A binder for this site on Rhizobium ClpS, the adaptor of the ATP-dependent Clp protease, faces a mixed surface. Aromatic and aliphatic side chains, mostly on helices, lie among glutamates, a lysine and an arginine. Covering nonpolar groups is generally favorable, but stripping water from their charged neighbors has a cost.

The target sequence is: MAENDVVLAPRVKTTPKVEKPKLYKVLLFNDDYTPREFVVMVLKYVFRADGSSAEKIMLTAHMKGSSVVAVYTKDIAETKVKEAMDLAKEAGFPLMFTAEPEE

The starting nanobody is: QVQLQESGGGLVQAGGSLRLSCAGSGRTSSIVYMAWFRQAPGKEREFVSSIDLDSGNTVYRDSVKGRFTIARDNAANAVYLQMNSLKPEDTAVYYCAALLTERVRLYWGQGTQVTVSS

The two are predicted to dock like this:
Amino acid sequence: MAENDVVLAPRVKTTPKVEKPKLYKVLLFNDDYTPREFVVMVLKYVFRADGSSAEKIMLTAHMKGSSVVAVYTKDIAETKVKEAMDLAKEAGFPLMFTAEPEE
Amino acid sequence: QVQLQESGGGLVQAGGSLRLSCAGSGRTSSIVYMAWFRQAPGKEREFVSSIDLDSGNTVYRDSVKGRFTIARDNAANAVYLQMNSLKPEDTAVYYCAALLTERVRLYWGQGTQVTVSS
């Protein structure tokens, strides 16, 4: 978790951690107000799900309250969530996504 | 860039019919989703119907199912909304919206007034 916020700091021998970047899962939450096809559209065009995957994700959220949409690095997950929620807000829907650490 | 223009609104008696059209101009070949929304005075804009132009799947607000039909015009990047058995509560400004593949945002038309008298 070391940050390289250094311009003139002394040289420090740090070995980058031999770990993959921390991953974030994006969750879709069910609501009774957002139309099914709008949800499918968001999944297809924001999250790049194919049509069958988008339908399964939407159905899982409907049946279980939430569904994992995809897994990304932190910056990508947060960007995708913002895009999806801004689109929903523009259309006036309470559609909710989150980005959460996968661990 | 895409521009959307609604047409076909007007005054009609309850029980009557209207057909709204939404025509796109500009970079319309990338439109993948189109929808109709409506807004009555003093109320929030509400979803009416949509069509996924890739799959052809449609969806309708419950209060318009069986009365309204959304369909694509095969000859153009346009959609229409056939509205039958109109009720006074359908009175609103109707807006079309489109989603393009390369931009994650909705593009909106200027709206067309539908007034249903009792």

All structures and changes in binding described here are predicted, not measured. Residues are numbered sequentially along each chain, without an antibody numbering scheme.

## Trial 1: T101R and V104T

Both substitutions lie in the binder's CDR3, where Thr101 has no steady partner and Val104 rests against target Glu83. The variant is predicted to be a stronger binder than the starting design and becomes the current lead. Thr104 stays against Glu83, while Arg101 grazes target Tyr45 and Arg48. A hydroxyl may suit the nearby carboxylate better than a methyl does, though either substitution could be responsible.

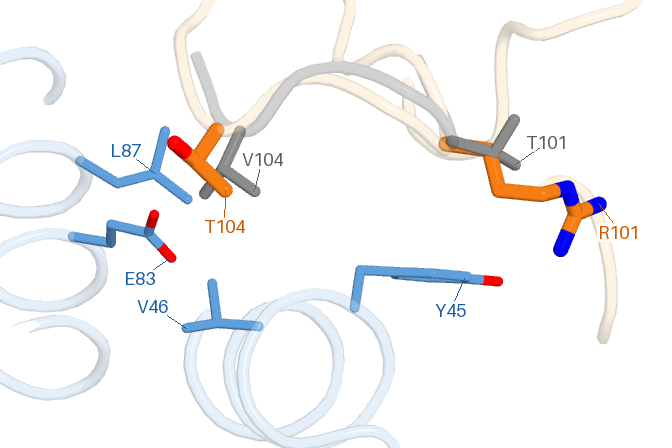
V104T and T101R are shown with old side chains in gray, new ones in orange, and target Tyr45, Val46, Glu83 and Leu87 in blue. The close-ups each come from a single predicted structure, whose polar contacts are dashed; some don't hold up in repeat predictions, and the text doesn't count them.

## Trial 2: L99R, R105Y and L106F

In CDR3, Leu99 contacts target Met41, Tyr45 and Leu87, and Arg105 brushes Leu87 and Glu90. Binder Leu106 touches Leu87 and Ala91 and hydrogen-bonds through its backbone to Glu90. Under these substitutions, the interface is expected to become far weaker. No reliable pose emerges, plausibly because Arg99 brings charge into a nonpolar patch.

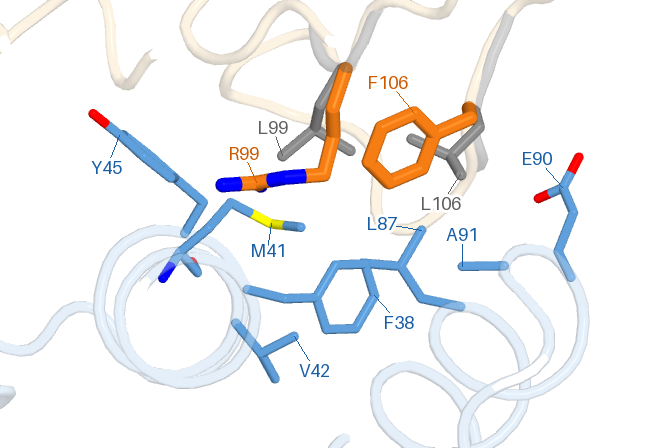
L106F and L99R are overlaid on the earlier pose near target Phe38, Met41, Tyr45 and Leu87.

## Trial 3: D54N and R101S

Asp54 in CDR2 hydrogen-bonds to target Tyr45, and binder Arg101 skims Tyr45 and Arg48. With this pair, predicted binding is much worse. Asn54 keeps the hydrogen bond and Ser101 grazes Arg48, but binder Leu106 leaves Ala91 and framework Trp108 loses its hydrogen bond to target Glu90. Removing the charges may shift the binder, though the local contacts do not explain so large a loss.

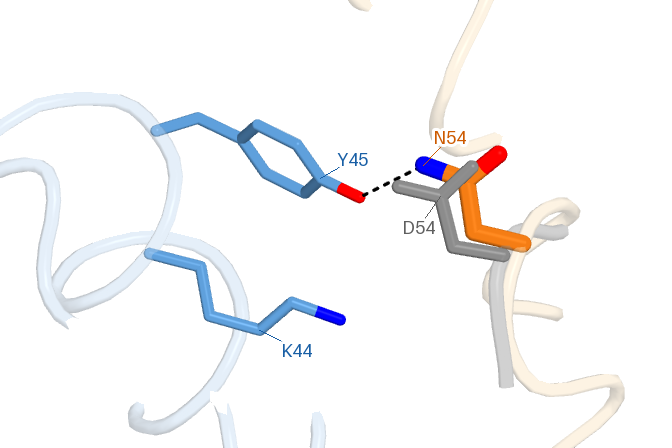
D54N is shown beside target Lys44 and Tyr45.

## Trial 4: D54W and N57H

This trial replaces Asp54, the partner of target Tyr45, and CDR2 Asn57, which just reaches target Glu37. When both substitutions enter the current lead, modelled binding declines sharply. The complex cannot be placed with confidence; a bulky indole may fit poorly where a small carboxylate sat.

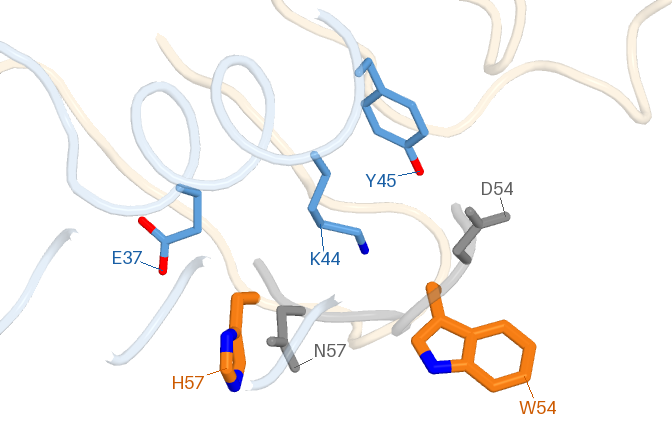
D54W and N57H are shown with target Glu37, Lys44 and Tyr45.

## Trial 5: V59Y and L106A

Val59 in CDR2 leans on target Glu37, and binder Leu106 covers Leu87 and Ala91. The substitutions are predicted to strongly disfavor complex formation. With no dependable structure, the reasons are tentative: alanine may leave nonpolar surface uncovered, and tyrosine may crowd Glu37.

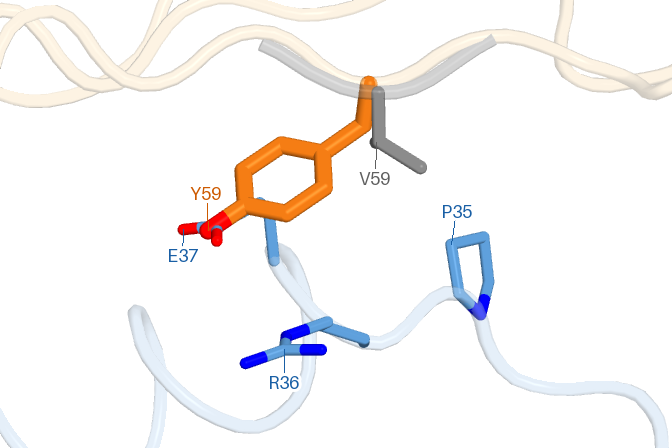
V59Y is overlaid on the earlier pose beside target Pro35, Arg36 and Glu37.

## Trial 6: G56D, T58I and L106F

In CDR2, Gly56 has no steady contact and Thr58 grazes target Glu37; in CDR3, Leu106 sits on Leu87 and Ala91. This variant is computed to be a stronger binder and becomes the current lead.

Phe106 lies against target Leu87 and Glu90, while Asp56 and Ile58 make no lasting contact. Binder Asp52 escapes the like charge of Glu37 and gains packing and a hydrogen bond with Tyr45. Binder Asp54 trades its Tyr45 bond for a salt bridge to Lys44, and framework Phe47 leaves target Pro35. The broader ring or the adjusted CDR2 could explain the gain. Since Phe106 is tolerated here, L99R or R105Y is the likelier cause of the loss in trial 2.

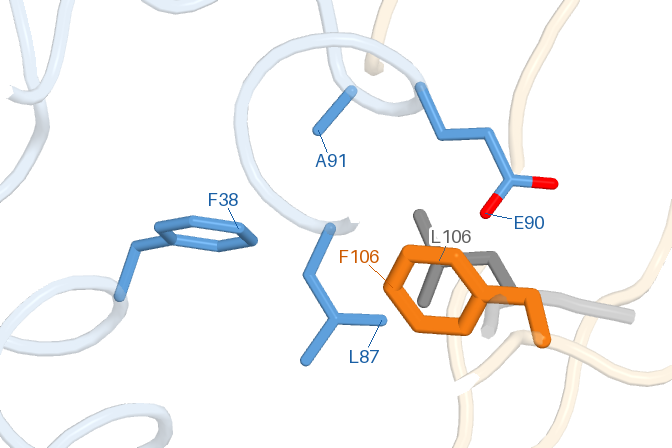
L106F is shown among target Phe38, Leu87, Glu90 and Ala91.

## Trial 7: M34V and N57S

Met34 in CDR1 has no steady target contact, and binder Asn57 lightly touches target Glu37 and Glu55. Under these substitutions, predicted binding is better, and both join the current lead. Val34 likewise lacks a partner, Ser57 grazes Glu37, and binder Asp54 switches back from Lys44 to Tyr45. These contacts do not explain the gain, which may come from a change in loop shape.

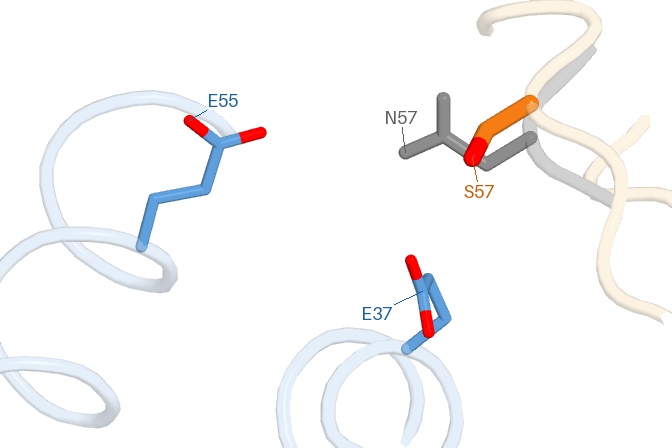
N57S is shown near target Glu37 and Glu55.

## Trial 8: Y33M and F106K

Tyr33 in CDR1 contacts target Met41, and binder Phe106 now touches Phe38 as well as Leu87 and Glu90. When both rings are replaced, predicted binding declines steeply. No convincing pose is found. Flexible chains probably replace flat surfaces poorly, and lysine would bring charge close to Phe38 and Leu87.

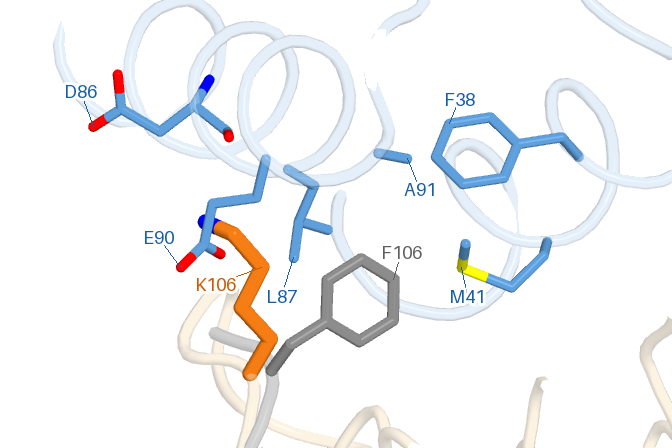
F106K is overlaid on the earlier pose near target Phe38, Leu87 and Glu90.

## Trial 9: V32Q and L99A

Val32 in CDR1 rests on target Tyr45, while binder Leu99 spans Met41, Tyr45 and Leu87. In the model, this pair strongly disfavors complex formation. The pose is uncertain, but alanine would likely leave a cavity, and glutamine makes a nonpolar contact polar.

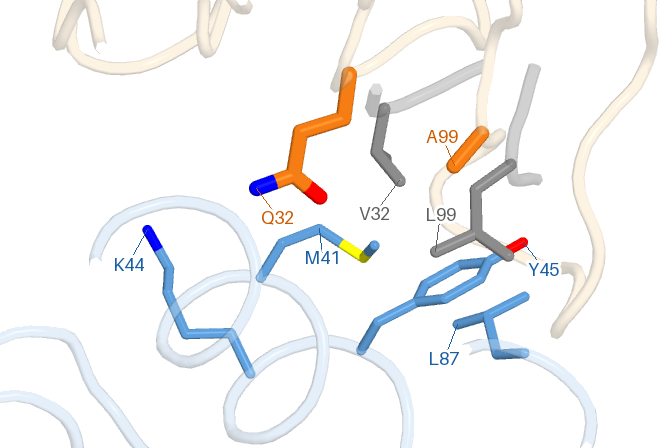
L99A and V32Q are shown with target Met41, Tyr45 and Leu87.

## Trial 10: V59A and F106Y

Binder Val59 meets target Glu37, and Phe106 meets Phe38, Leu87 and Glu90. The variant is predicted to be a weaker binder than the current lead. Ala59 still reaches Glu37, but Tyr106 retains only Leu87 and Glu90, and binder Trp108 loses its hold on Glu90. The added hydroxyl may disturb this corner, although the smaller Ala59 could also contribute.

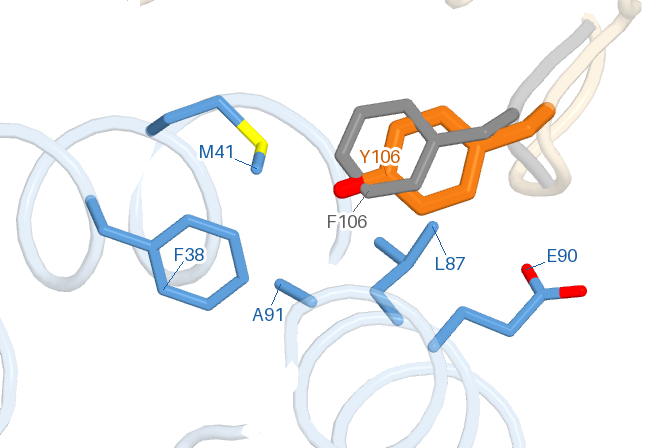
F106Y is shown with target Phe38, Leu87 and Glu90.

## Trial 11: R101Y, E102T and F106I

In CDR3, the Arg101 backbone now hydrogen-bonds to target Arg48, Glu102 has no steady partner, and Phe106 covers Phe38, Leu87 and Glu90. Under these substitutions, the modelled interface becomes far weaker. No trustworthy pose results. Branched isoleucine may lack the ring's reach, but its effect is not isolated.

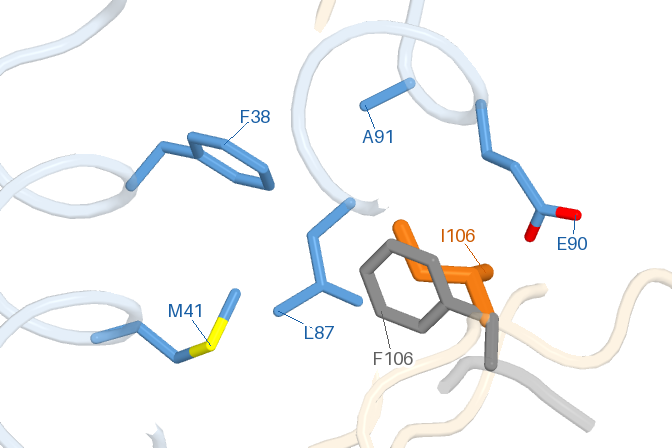
F106I is shown near target Phe38, Leu87 and Glu90.

## Trial 12: V32M, E102Y and F106W

Binder Val32 touches target Tyr45, Glu102 is unengaged, and Phe106 occupies the patch of target Phe38, Leu87 and Glu90. With all three replaced, computed binding is much worse. Met32 keeps Tyr45, Tyr102 grazes Arg48, and Trp106 keeps the patch while hydrogen-bonding to the Leu87 backbone. However, binder Asp52 loses its packing on Tyr45, and Asp54 and Arg101 lose their hydrogen bonds. The larger side chains may displace the neighboring loops.

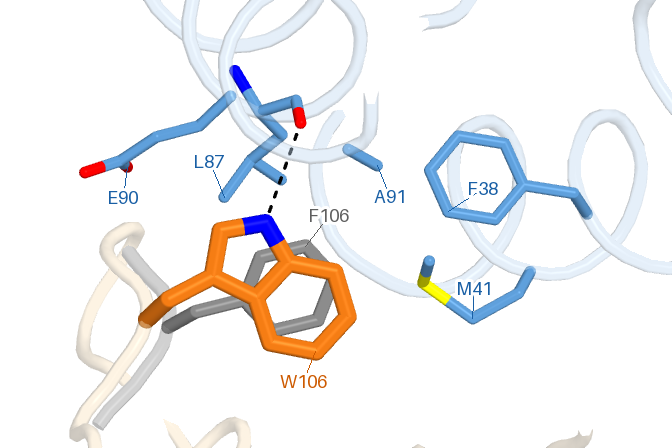
F106W is shown beside target Phe38, Leu87 and Glu90.

## Trial 13: R101D and T104F

Binder Arg101 bonds through its backbone to target Arg48, while Thr104 now touches Val46 and Glu83 and hydrogen-bonds to the latter. When this pair is introduced, predicted binding declines. Asp101 forms a salt bridge with Arg48, and the Phe106 backbone gains a bond to Glu90. Phe104 preserves the packing but not the hydrogen bond, and binder Asp54 releases Tyr45. These losses may outweigh the new ion pair.

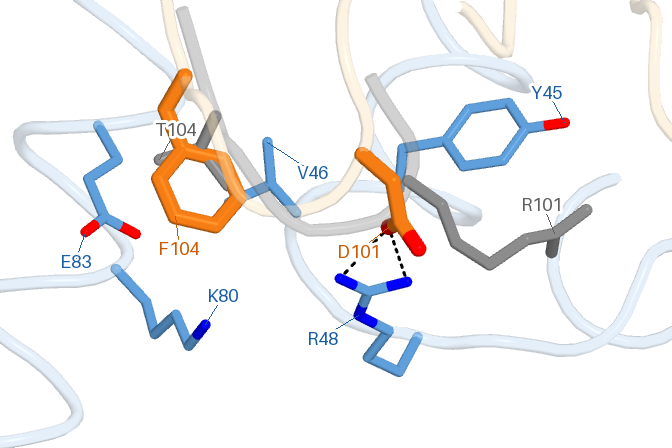
T104F and R101D are shown with target Val46, Arg48 and Glu83.

## Trial 14: V59N and T104K

Binder Val59 lies against target Glu37, and Thr104 engages Val46 and Glu83. The substitutions are expected to disfavor complex formation. Asn59 keeps its contact, and Lys104 touches Tyr45, Val46 and Glu83 but approaches target Arg48. The Phe106 backbone bonds to Glu90, while Asp52 loses its Tyr45 packing and Arg101 its Arg48 bond. Repulsion from Arg48 and loss of the threonine hydroxyl are plausible causes.

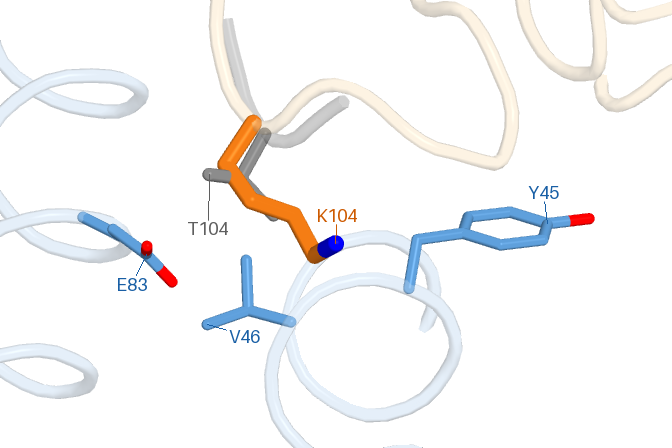
T104K is shown near target Tyr45, Val46 and Glu83.

## Trial 15: Y33V, D52Y and F106H

Binder Tyr33 touches target Met41, Asp52 forms a salt bridge with Lys44 and a hydrogen bond with Tyr45, and Phe106 covers Phe38, Leu87 and Glu90. This variant is predicted to be a far weaker binder than the current lead. Its placement is unresolved, perhaps because it gives up both an ion pair and nonpolar surface.

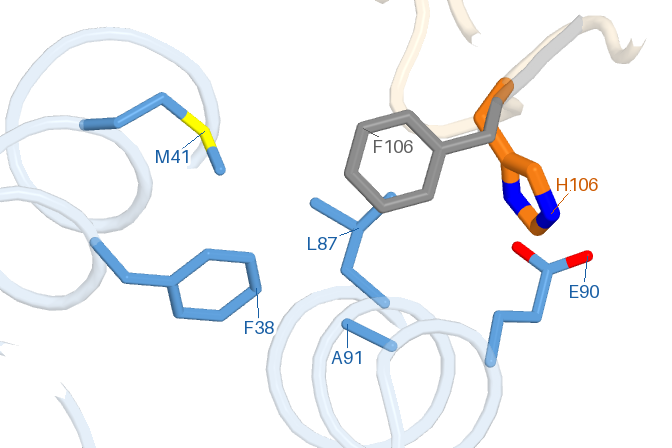
F106H is overlaid on the earlier pose beside target Phe38, Leu87 and Glu90.

## Trial 16: S57N, T104D and F106L

Binder Ser57 grazes target Glu37, Thr104 engages Val46 and Glu83, and Phe106 contacts Phe38, Leu87 and Glu90. Under these substitutions, the interface is expected to become much weaker. Asn57 still grazes Glu37, Leu106 resumes its earlier contacts without reaching Phe38, and framework Phe37 gains target Phe93. Asp104 sits against Glu83, and binder Arg101 and Trp108 lose their hydrogen bonds. Repulsion between the carboxylates probably compounds any cost of the two reversions.

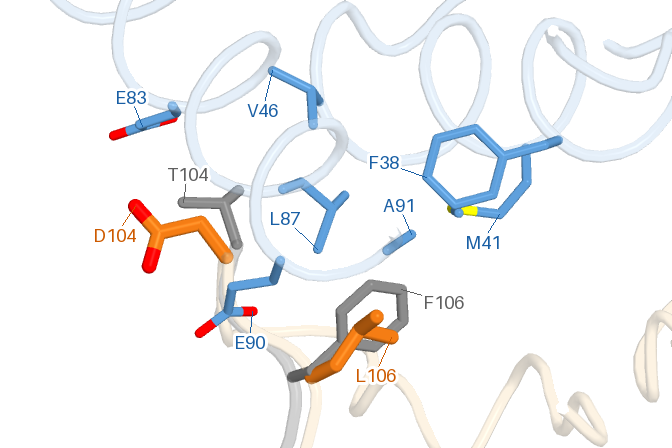
F106L and T104D are shown with target Phe38, Glu83, Leu87 and Ala91.

## What the target asks of a binder

The best design comes from trial 7 and is predicted to bind far better than the start. It carries M34V, G56D, N57S, T58I, T101R, V104T and L106F.

Its sequence is: QVQLQESGGGLVQAGGSLRLSCAGSGRTSSIVYVAWFRQAPGKEREFVSSIDLDSDSIVYRDSVKGRFTIARDNAANAVYLQMNSLKPEDTAVYYCAALLRERTRFYWGQGTQVTVSS

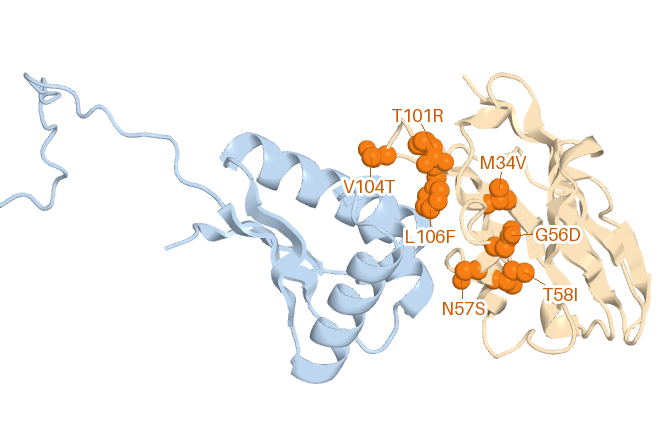
The final complex is shown with the target in pale blue, the binder in pale orange and the substituted side chains as orange spheres.

The predictions favor a nonpolar center, with binder Leu99 against target Met41, Tyr45 and Leu87, and binder Phe106 against Phe38, Leu87 and Glu90. The binder's Val32, Tyr33, Phe37, Phe47 and Val59 supply the surrounding packing. They also favor matched polar partners: Asp52 for target Lys44 and Tyr45, Asp54 for Tyr45, the Arg101 backbone for Arg48, the small, neutral Thr104 for Glu83, and Trp108 for Glu90.

Because every trial combines substitutions, lessons about single positions remain inferences. The predictions argue against charging or shortening residue 99, placing either charge or a large ring at 104, removing the carboxylates at 52 and 54, and replacing Phe106, even with another aromatic. They favor keeping this network intact over adding a salt bridge or hydrogen bond at its expense.